Design review of a minibinder against a Streptomycetaceae MerR family transcriptional regulator

Target sequence: MPVYPNPPLDLIDPVDIADRAGTAAAFGVSESAVKKWVMLGLIEALPIPGGPLLYHLPTVALAERHCWLNGADRPARGGRRPGWRVGQAAA

Starting binder: PSEELKRVLRKMIRFVDALKKGEPVDPEEIESTGKEVFRVVNNDPDLSEKERDLLLSVFAILAFKLERGGSASEEQVDKMYEILEELSQ

Folding the sequences together gives this model.
């Protein structure tokens, strides 16, 4: 299971789906960055057997925020800041 | 469910309401609610893993749509209400 699993398919609006290139464009990153997020287990493509690799953009947006918000498990290299400061909520 | 989870769910229901009506939500309110969602998902002992995933998924859709001026179909809105109501029990 990825860190940010896709919702059930019946909750997904087709307008929020893109291939890897469209996903990269939506977030202003390279396609390699999207591939890396998949390789790291943060997200996965939609479970469409035999179909093209497609991504749910709202779920990918959480993964991008994860890389920014949860640097304890993954070093942040700087750059994009979605504005969340989750690291202050220590147990 | 905990009081914190109940408060988060009420905020998310308001976001579904706003999305249904085509009304904007202050980006800072979306951000603040997201912090609460992540805190509840990580810490609330009463949520199953599937419930945690559903809560995250609903928030992801709401935040994405509201931040980008998107819309949701009636079917998607109904499904989100159903999920949030079930989590409230």
């Amino acid at each position: 299971m990825p860190v940010y699993p896709n919702p059930p398919l019946d909750l997904i609006d087709p307008v929020d789906i893109a291939d890897r290139a469209g996903t990269a464009a939506a977030f202003g990153v390279s396609e390699s960055a999207v591939k890396k997020w998949v390789m790291l287990g943060l997200i996965e493509a939609l479970p469409i057997p035999g179909g093209p690799l497609l991504y749910h953009l709202p779920t990918v947006a959480l993964a991008e925020r994860h890389c920014w918000l949860n640097g304890a498990d993954r070093p942040a290299r700087g750059g994009r800041r979605p504005g969340w400061r989750v690291g202050q909520a220590a147990a | 469910p905990s009081e914190e989870l109940k408060r988060v769910l009420r905020k998310m229901i308001r976001f579904v309401d706003a999305l249904k009506k085509g009304e904007p939500v202050d980006p800072e309110e979306i951000e603040s609610t997201g912090k609460e969602v992540f805190r509840v998902v990580n810490n609330d002992p009463d949520l199953s893993e599937k419930e945690r995933d559903l809560l995250l998924s609903v928030f992801a859709i709401l935040a994405f749509k509201l931040e980008r001026g998107g819309s949701a179909s009636e079917e998607q809105v109904d499904k989100m209400y159903e999920i949030l109501e079930e989590l409230s029990q």

Every structure and binding outcome here comes from computation, and nothing has been measured.

Design 1. The edits E31D and A72S leave predicted affinity about as it is. On binder helix 2, E31 has no stable partner, while the shorter D31 forms a salt bridge with target R65. Loop position 72 makes no lasting contact as either residue. The added ion pair brings no evident gain, and the starting binder remains the best design so far.

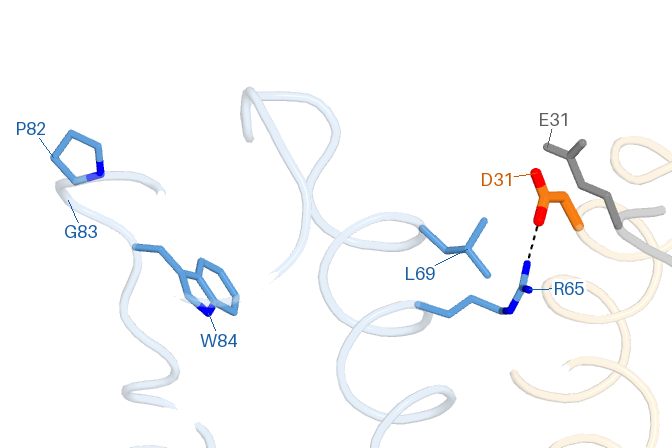
Close-up of E31D with target R65, L69 and W84, showing the old side chain in gray, the new one in orange and target residues in blue. Only one of the repeated predictions is pictured each time, with dashes for its possible hydrogen bonds; the text follows the consensus of the predictions, so the two can differ.

Design 2. The binder bearing A60L and I61E is predicted to fall far short of the best design so far. On helix 3, A60 originally rests against target P58 and L62, and I61 against target L11 and H56. The edited binder cannot be placed reliably, so its contacts are unknown. Leucine may crowd a tight space, and glutamate may bring charge onto a largely nonpolar surface. Both edits are dropped.

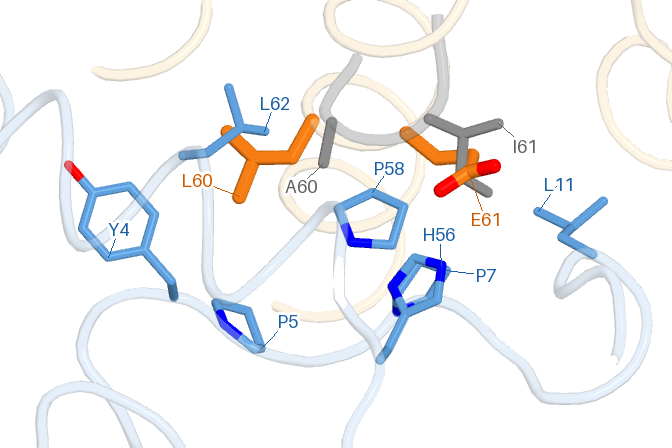
Close-up of A60L and I61E with target L11, H56, P58 and L62.

Design 3. With E31V and D53N, the modelled complex seems about as tightly bound. V31 finds a nonpolar contact with target W68, and binder F38 picks up target N70. On helix 3, N53 lies against target P5 just as D53 does, suggesting that this contact needs no charge. Neither edit is kept.

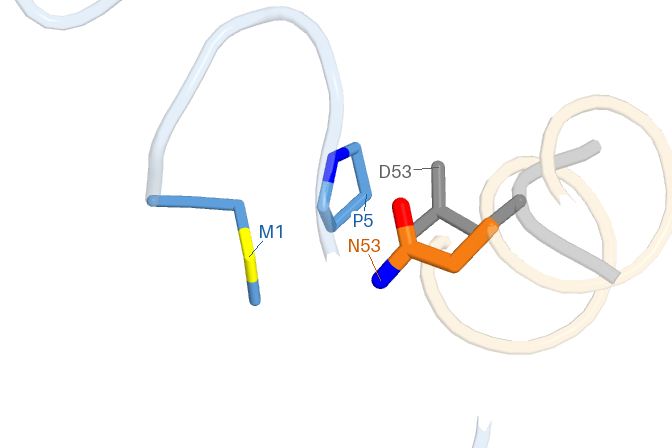
Close-up of D53N with target M1 and P5.

Design 4. L56I and F64V sharply weaken predicted affinity. Binder F64 spans target L57, P58 and A61, but valine reaches only P58. Position 56 trades target L62 for P5 as the binder moves, and binder I61 gains target P7. Losing the broad aromatic ring is a plausible cause, though the new branching at 56 may also matter. The edits are discarded.

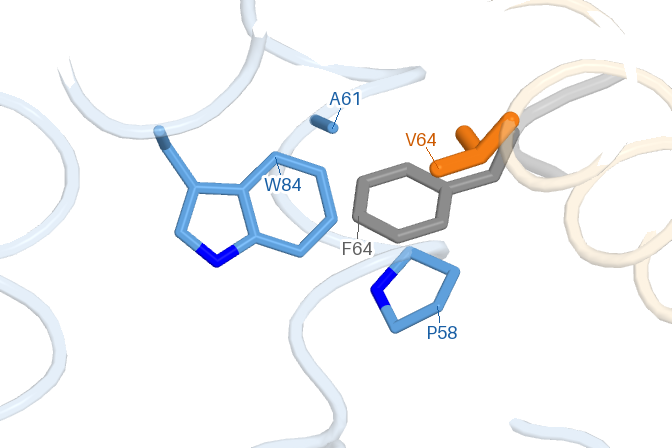
Close-up of F64V with target P58, A61 and W84, the old binder laid onto the new pose.

Design 5. The binder bearing L66F and E67D is predicted to outperform the best design so far. On helix 3, E67 pairs with target R65, whereas D67 pairs with target R80 and lies against W84. The binder resettles so that its E31 takes over target R65, its I61 reaches target P58 and its A63 meets target W84. The shorter acid may allow this fuller fit, but F66 could act indirectly, although neither residue at 66 holds a target contact. Both edits are carried forward.

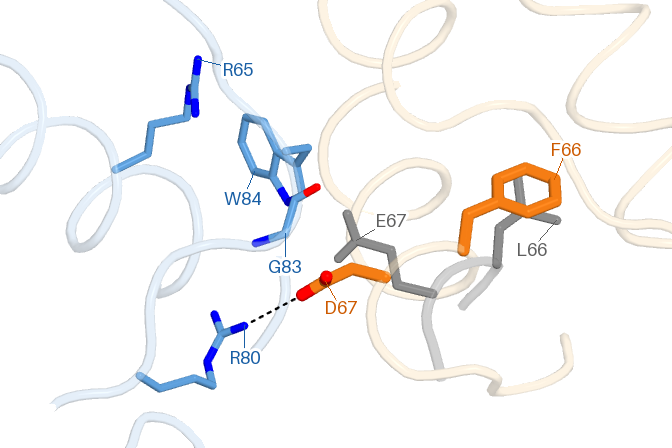
Close-up of E67D and L66F with target R65, R80 and W84.

Design 6. With S57M and R68V, the modelled complex seems more loosely bound. Binder S57 touches target P7, and methionine extends this to P5 and N6. Binder R68, despite the like charge of nearby target R80, hydrogen-bonds to the backbone of target A26, while valine only grazes target V86. The binder shifts, making new contacts through F38 and D67 but losing those of L54, I61 and I83 with target P8, P58 and L11, respectively. These losses may outweigh the gains, and the edits are dropped.

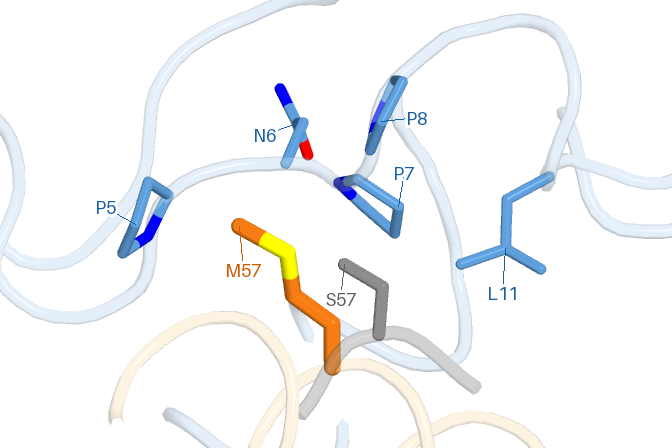
Close-up of S57M with target P5, N6 and P7.

Design 7. M12L and G34A leave predicted affinity essentially unchanged. Position 12, on helix 1, stays clear of the target, and A34 on helix 2 gives up the glycine's faint contact with target V86. As the binder moves, its N42 engages target R85 and V86, its F38 swaps target Y4 for L62, and its F59 and A63 leave target W84. The exchanges may cancel out. Design 5 remains the best design so far.

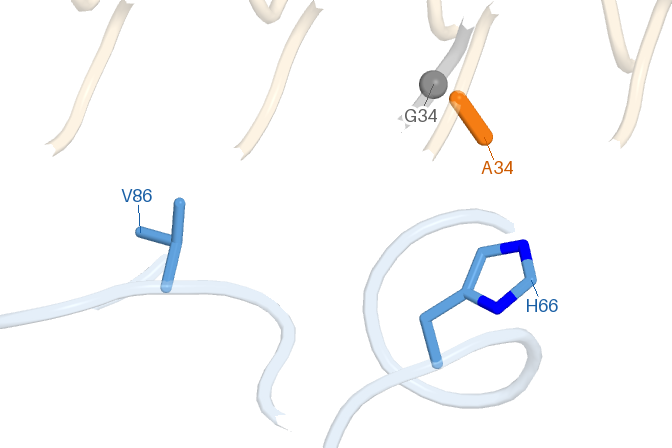
Close-up of G34A with target H66 and V86.

Design 8. The binder bearing E31Q and K79M is predicted to do much worse than the best design so far. Q31 loses the salt bridge to target R65 and the contact with R85, and just brushes L69. On helix 4, M79 still lies against target D10 and L11 but cannot form the lysine's salt bridge to D10. The binder shifts, its I61 leaving target P58 and its I83 leaving target L11. Since an uncharged residue at 31 is tolerated in design 3, the lysine is the likelier loss. Neither edit is kept.

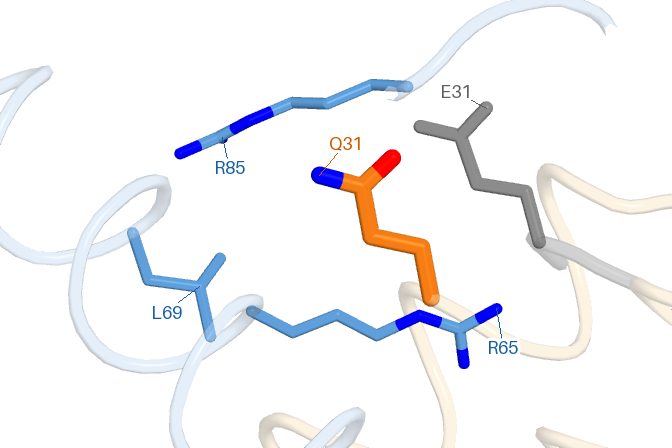
Close-up of E31Q with target R65, L69 and R85.

Design 9. With P27R and A63D, the modelled complex seems just as tightly bound. In an adjusted pose, D63 exchanges the alanine's contact with target W84 for a salt bridge to target R65. R27 on helix 2 brings positive charge near that same arginine, where proline has no partner. Attraction and repulsion may offset each other, and the edits are left behind.

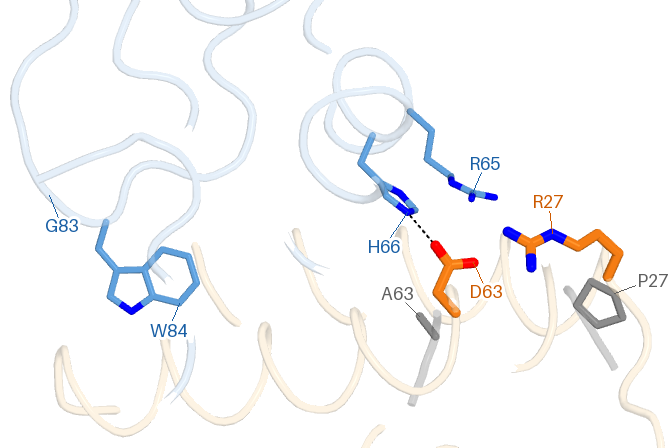
Close-up of A63D and P27R with target R65 and W84.

Design 10. A63L and R68M greatly weaken predicted affinity. L63 lies against target R65 instead of W84. M68 still touches target A26, but has no side-chain donor for the backbone hydrogen bond. The binder moves, and its I61 loses target H56. Either nonpolar bulk at 63 or the missing bond could be responsible, and both edits are dropped.

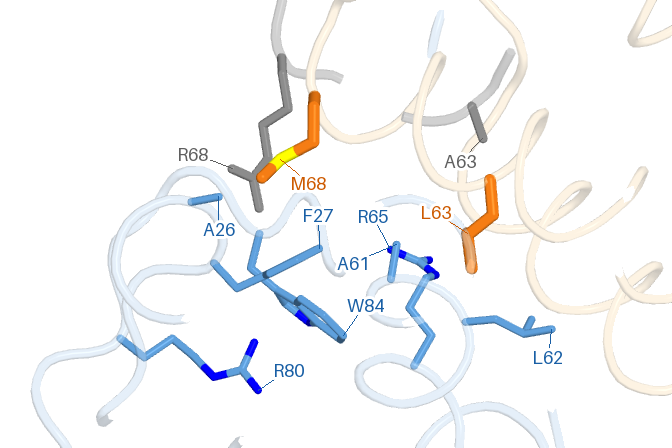
Close-up of R68M and A63L with target A26, R65 and W84.

Design 11. The binder bearing L54F and F59A is predicted to trail the best design so far by a wide margin. On helix 3, F54 keeps the leucine's contact with target P8, but A59 cannot reach target W84 as phenylalanine does. The salt bridge from binder E31 to target R65 also goes. Removing the ring at 59 may cost both interface and support within the binder, though its effect is not isolated. The edits are discarded.

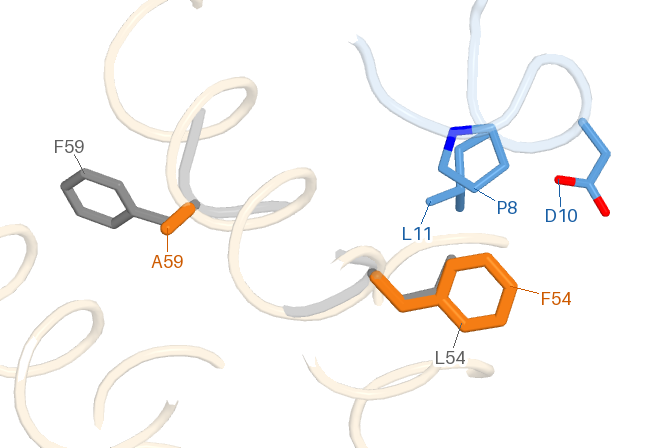
Close-up of L54F and F59A with target P8, D10 and L11, the old binder laid onto the new pose.

Design 12. With I30A and A60G, the modelled complex seems far more loosely bound. A30 on helix 2 loses the isoleucine's contact with target W84, G60 only skims target P58 and L62, and the binder repositions. Glycine removes the methyl group that fits there and may also loosen the helix. Together with design 2, this suggests that position 60 suits alanine's size, although each test includes a second edit. Neither edit is kept.

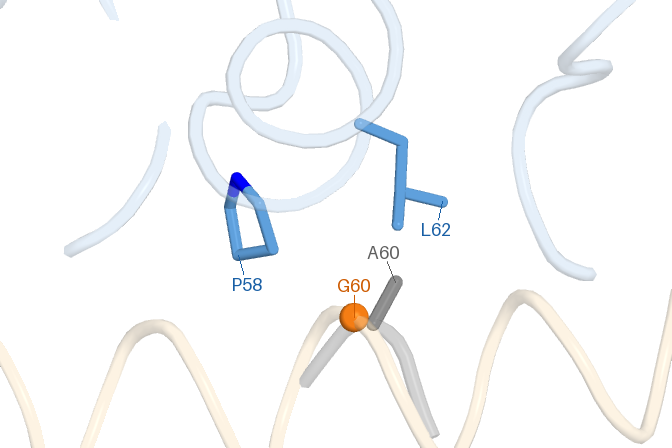
Close-up of A60G with target P58 and L62.

Design 13. D67E and R68K weaken predicted affinity. Both preserve charge, yet E67 loses the salt bridge to target R80 while still touching W84, and K68 loses the hydrogen bond to target A26 and finds no other partner. Side-chain length and shape appear to matter here beyond charge alone. The binder keeps D67 and R68.

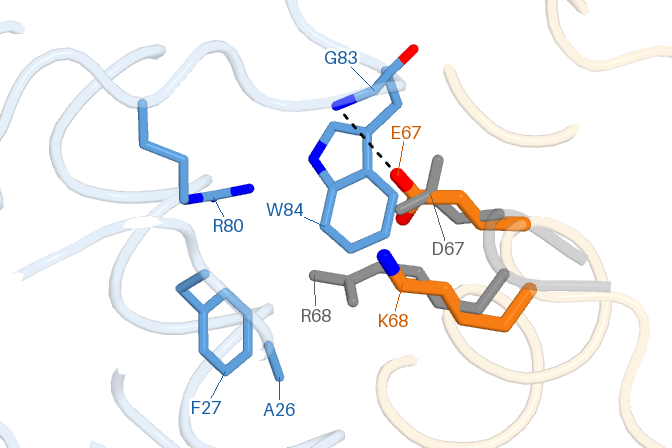
Close-up of D67E and R68K with target A26, R80 and W84.

Design 14. The binder bearing F64A and R68H is predicted to fall well below the best design so far. Binder F64 now covers target F27, L57 and P58, of which alanine retains only P58. H68, shorter than arginine, no longer reaches target A26. In the altered pose, binder I61 leaves target P58 and binder I83 leaves target L11. Stripping this end of helix 3 probably unsettles the wider interface, and the edits are dropped.

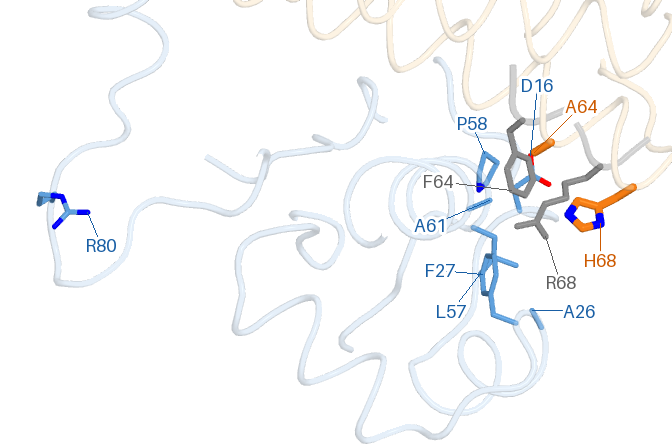
Close-up of F64A and R68H with target A26, F27, L57 and P58.

Design 15. With I30Y and I83V, the modelled complex seems less tightly bound. Y30, though larger than isoleucine, fails to keep target W84, and binder F59 and A63 also leave that tryptophan as the binder shifts. On helix 4, V83 is one carbon shorter than isoleucine and loses target L11. Either loss of nonpolar contact could contribute, and both isoleucines stay.

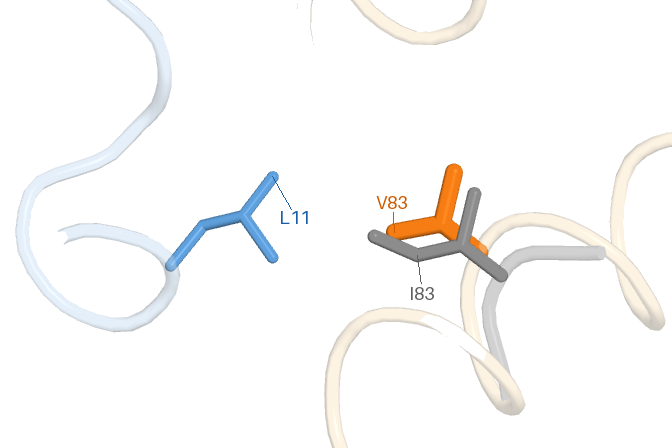
Close-up of I83V with target L11.

Design 16. G34T and F64R weaken predicted affinity severely. T34 meets target R65 in place of V86. R64 lies along target L57 and P58 but loses F27, suggesting that a flexible, charged chain substitutes poorly for the ring. The binder rearranges, gaining contacts through F38 while its I61 trades target P58 for P7 and its F59 and A63 lose target W84. Both edits are discarded.

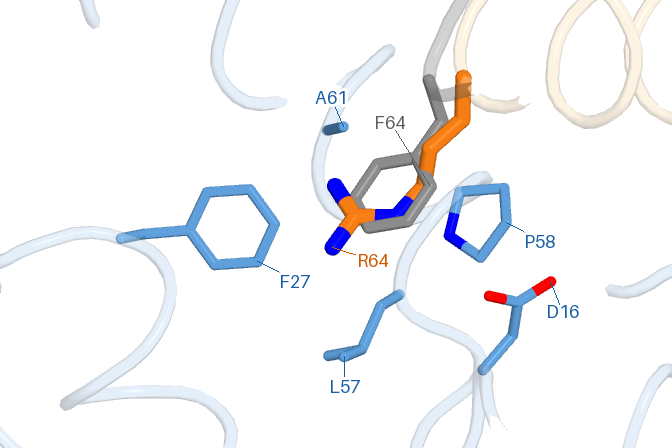
Close-up of F64R with target F27, L57 and P58.

Design 17. The binder bearing A63V and S73R is predicted to underperform the best design so far. V63 loses target W84, while R73, in a binder loop, makes fuller contact with target D13 than serine does, without forming a salt bridge. The binder moves, separating its F59 from target W84 and its E31 from target R65. As in design 10, a larger nonpolar residue at 63 may disturb the fit. Neither edit is kept.

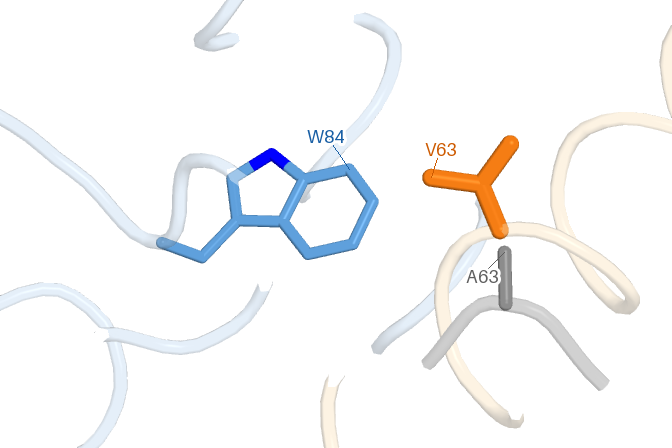
Close-up of A63V with target W84.

Design 18. With D53N and A63G, the modelled complex seems more tightly bound. N53 keeps target P5 and adds a hydrogen bond to the backbone of target N6, plausibly through the amide donor that aspartate lacks. G63 touches target W84 more lightly than alanine and may give it room. D53N brings neither this bond nor a gain in design 3, so the benefit may depend on its surroundings or on the glycine. Both edits are carried forward.

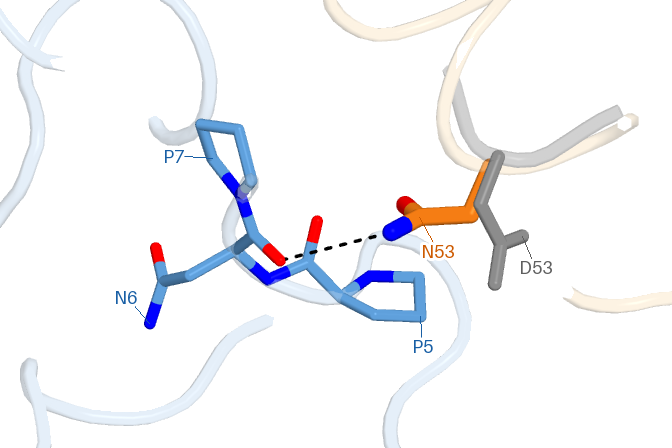
Close-up of D53N with target P5, N6 and P7.

Design 19. E31D and G70L lower predicted affinity. Binder E31 now rests against target V86, whereas D31 forms salt bridges with target R65 and R85 and touches L69. Loop position 70 has no lasting target contact as either residue. The binder shifts and gains contacts along helix 2, but its L56, F59 and I61 lose target Y4, W84 and H56, respectively. E31D is tolerated in design 1, so replacing a flexible loop glycine may be the cause. The edits are dropped.

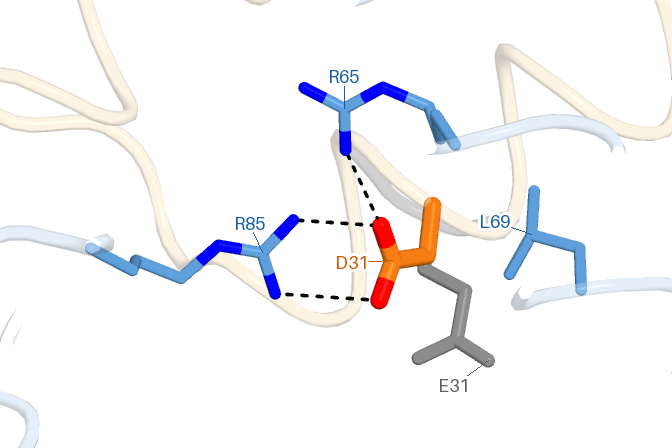
Close-up of E31D with target R65, L69 and R85, the old binder laid onto the new pose.

Design 18 is the best overall. It carries D53N, A63G, L66F and E67D, has a confidently modelled interface and is predicted to bind more tightly than the starting binder.

Final binder: PSEELKRVLRKMIRFVDALKKGEPVDPEEIESTGKEVFRVVNNDPDLSEKERNLLLSVFAILGFKFDRGGSASEEQVDKMYEILEELSQ

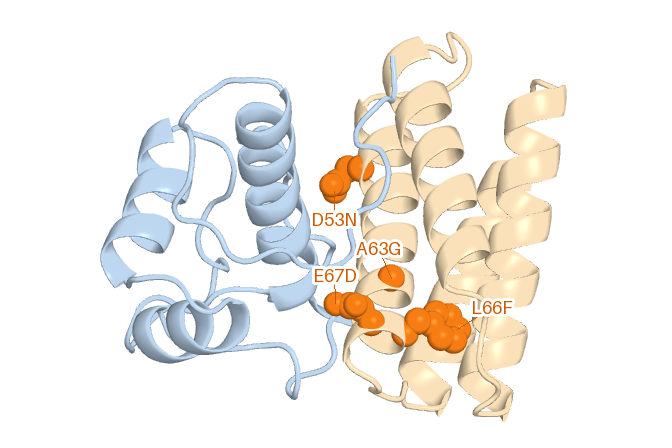
The final complex, with the target in pale blue, the binder in pale orange and side chains that differ from the start as orange spheres.

For this target, the predictions favor an interface carried by binder helix 3, though paired edits make each preference an inference. Its center wants a large aromatic at 64 over target F27, L57 and P58, alanine at 60 against target P58 and L62, and a nonpolar residue such as isoleucine at 61 against target L11, H56 and P58. Near target W84, they favor phenylalanine at 59, aspartate at 67 and a small residue at 63. Binder N53, L54, L56 and S57 follow the target's proline-rich stretch from Y4 to P8, and I83 on helix 4 supports target L11.

Around this center, the favored polar residues are arginine at 68 for the backbone of target A26 and lysine at 79 for target D10. Binder K65, paired with target D13 and D16, and binder Q76, bonded to the backbone of target L11, are present in both the starting and final interfaces but are untested. The predictions argue against replacing F64 or R68, resizing A60, putting charge at 61, adding nonpolar bulk at 63 or trimming I30, F59 and I83. Extra salt bridges from position 31 show no predicted benefit in themselves, so the fit of helix 3 deserves priority.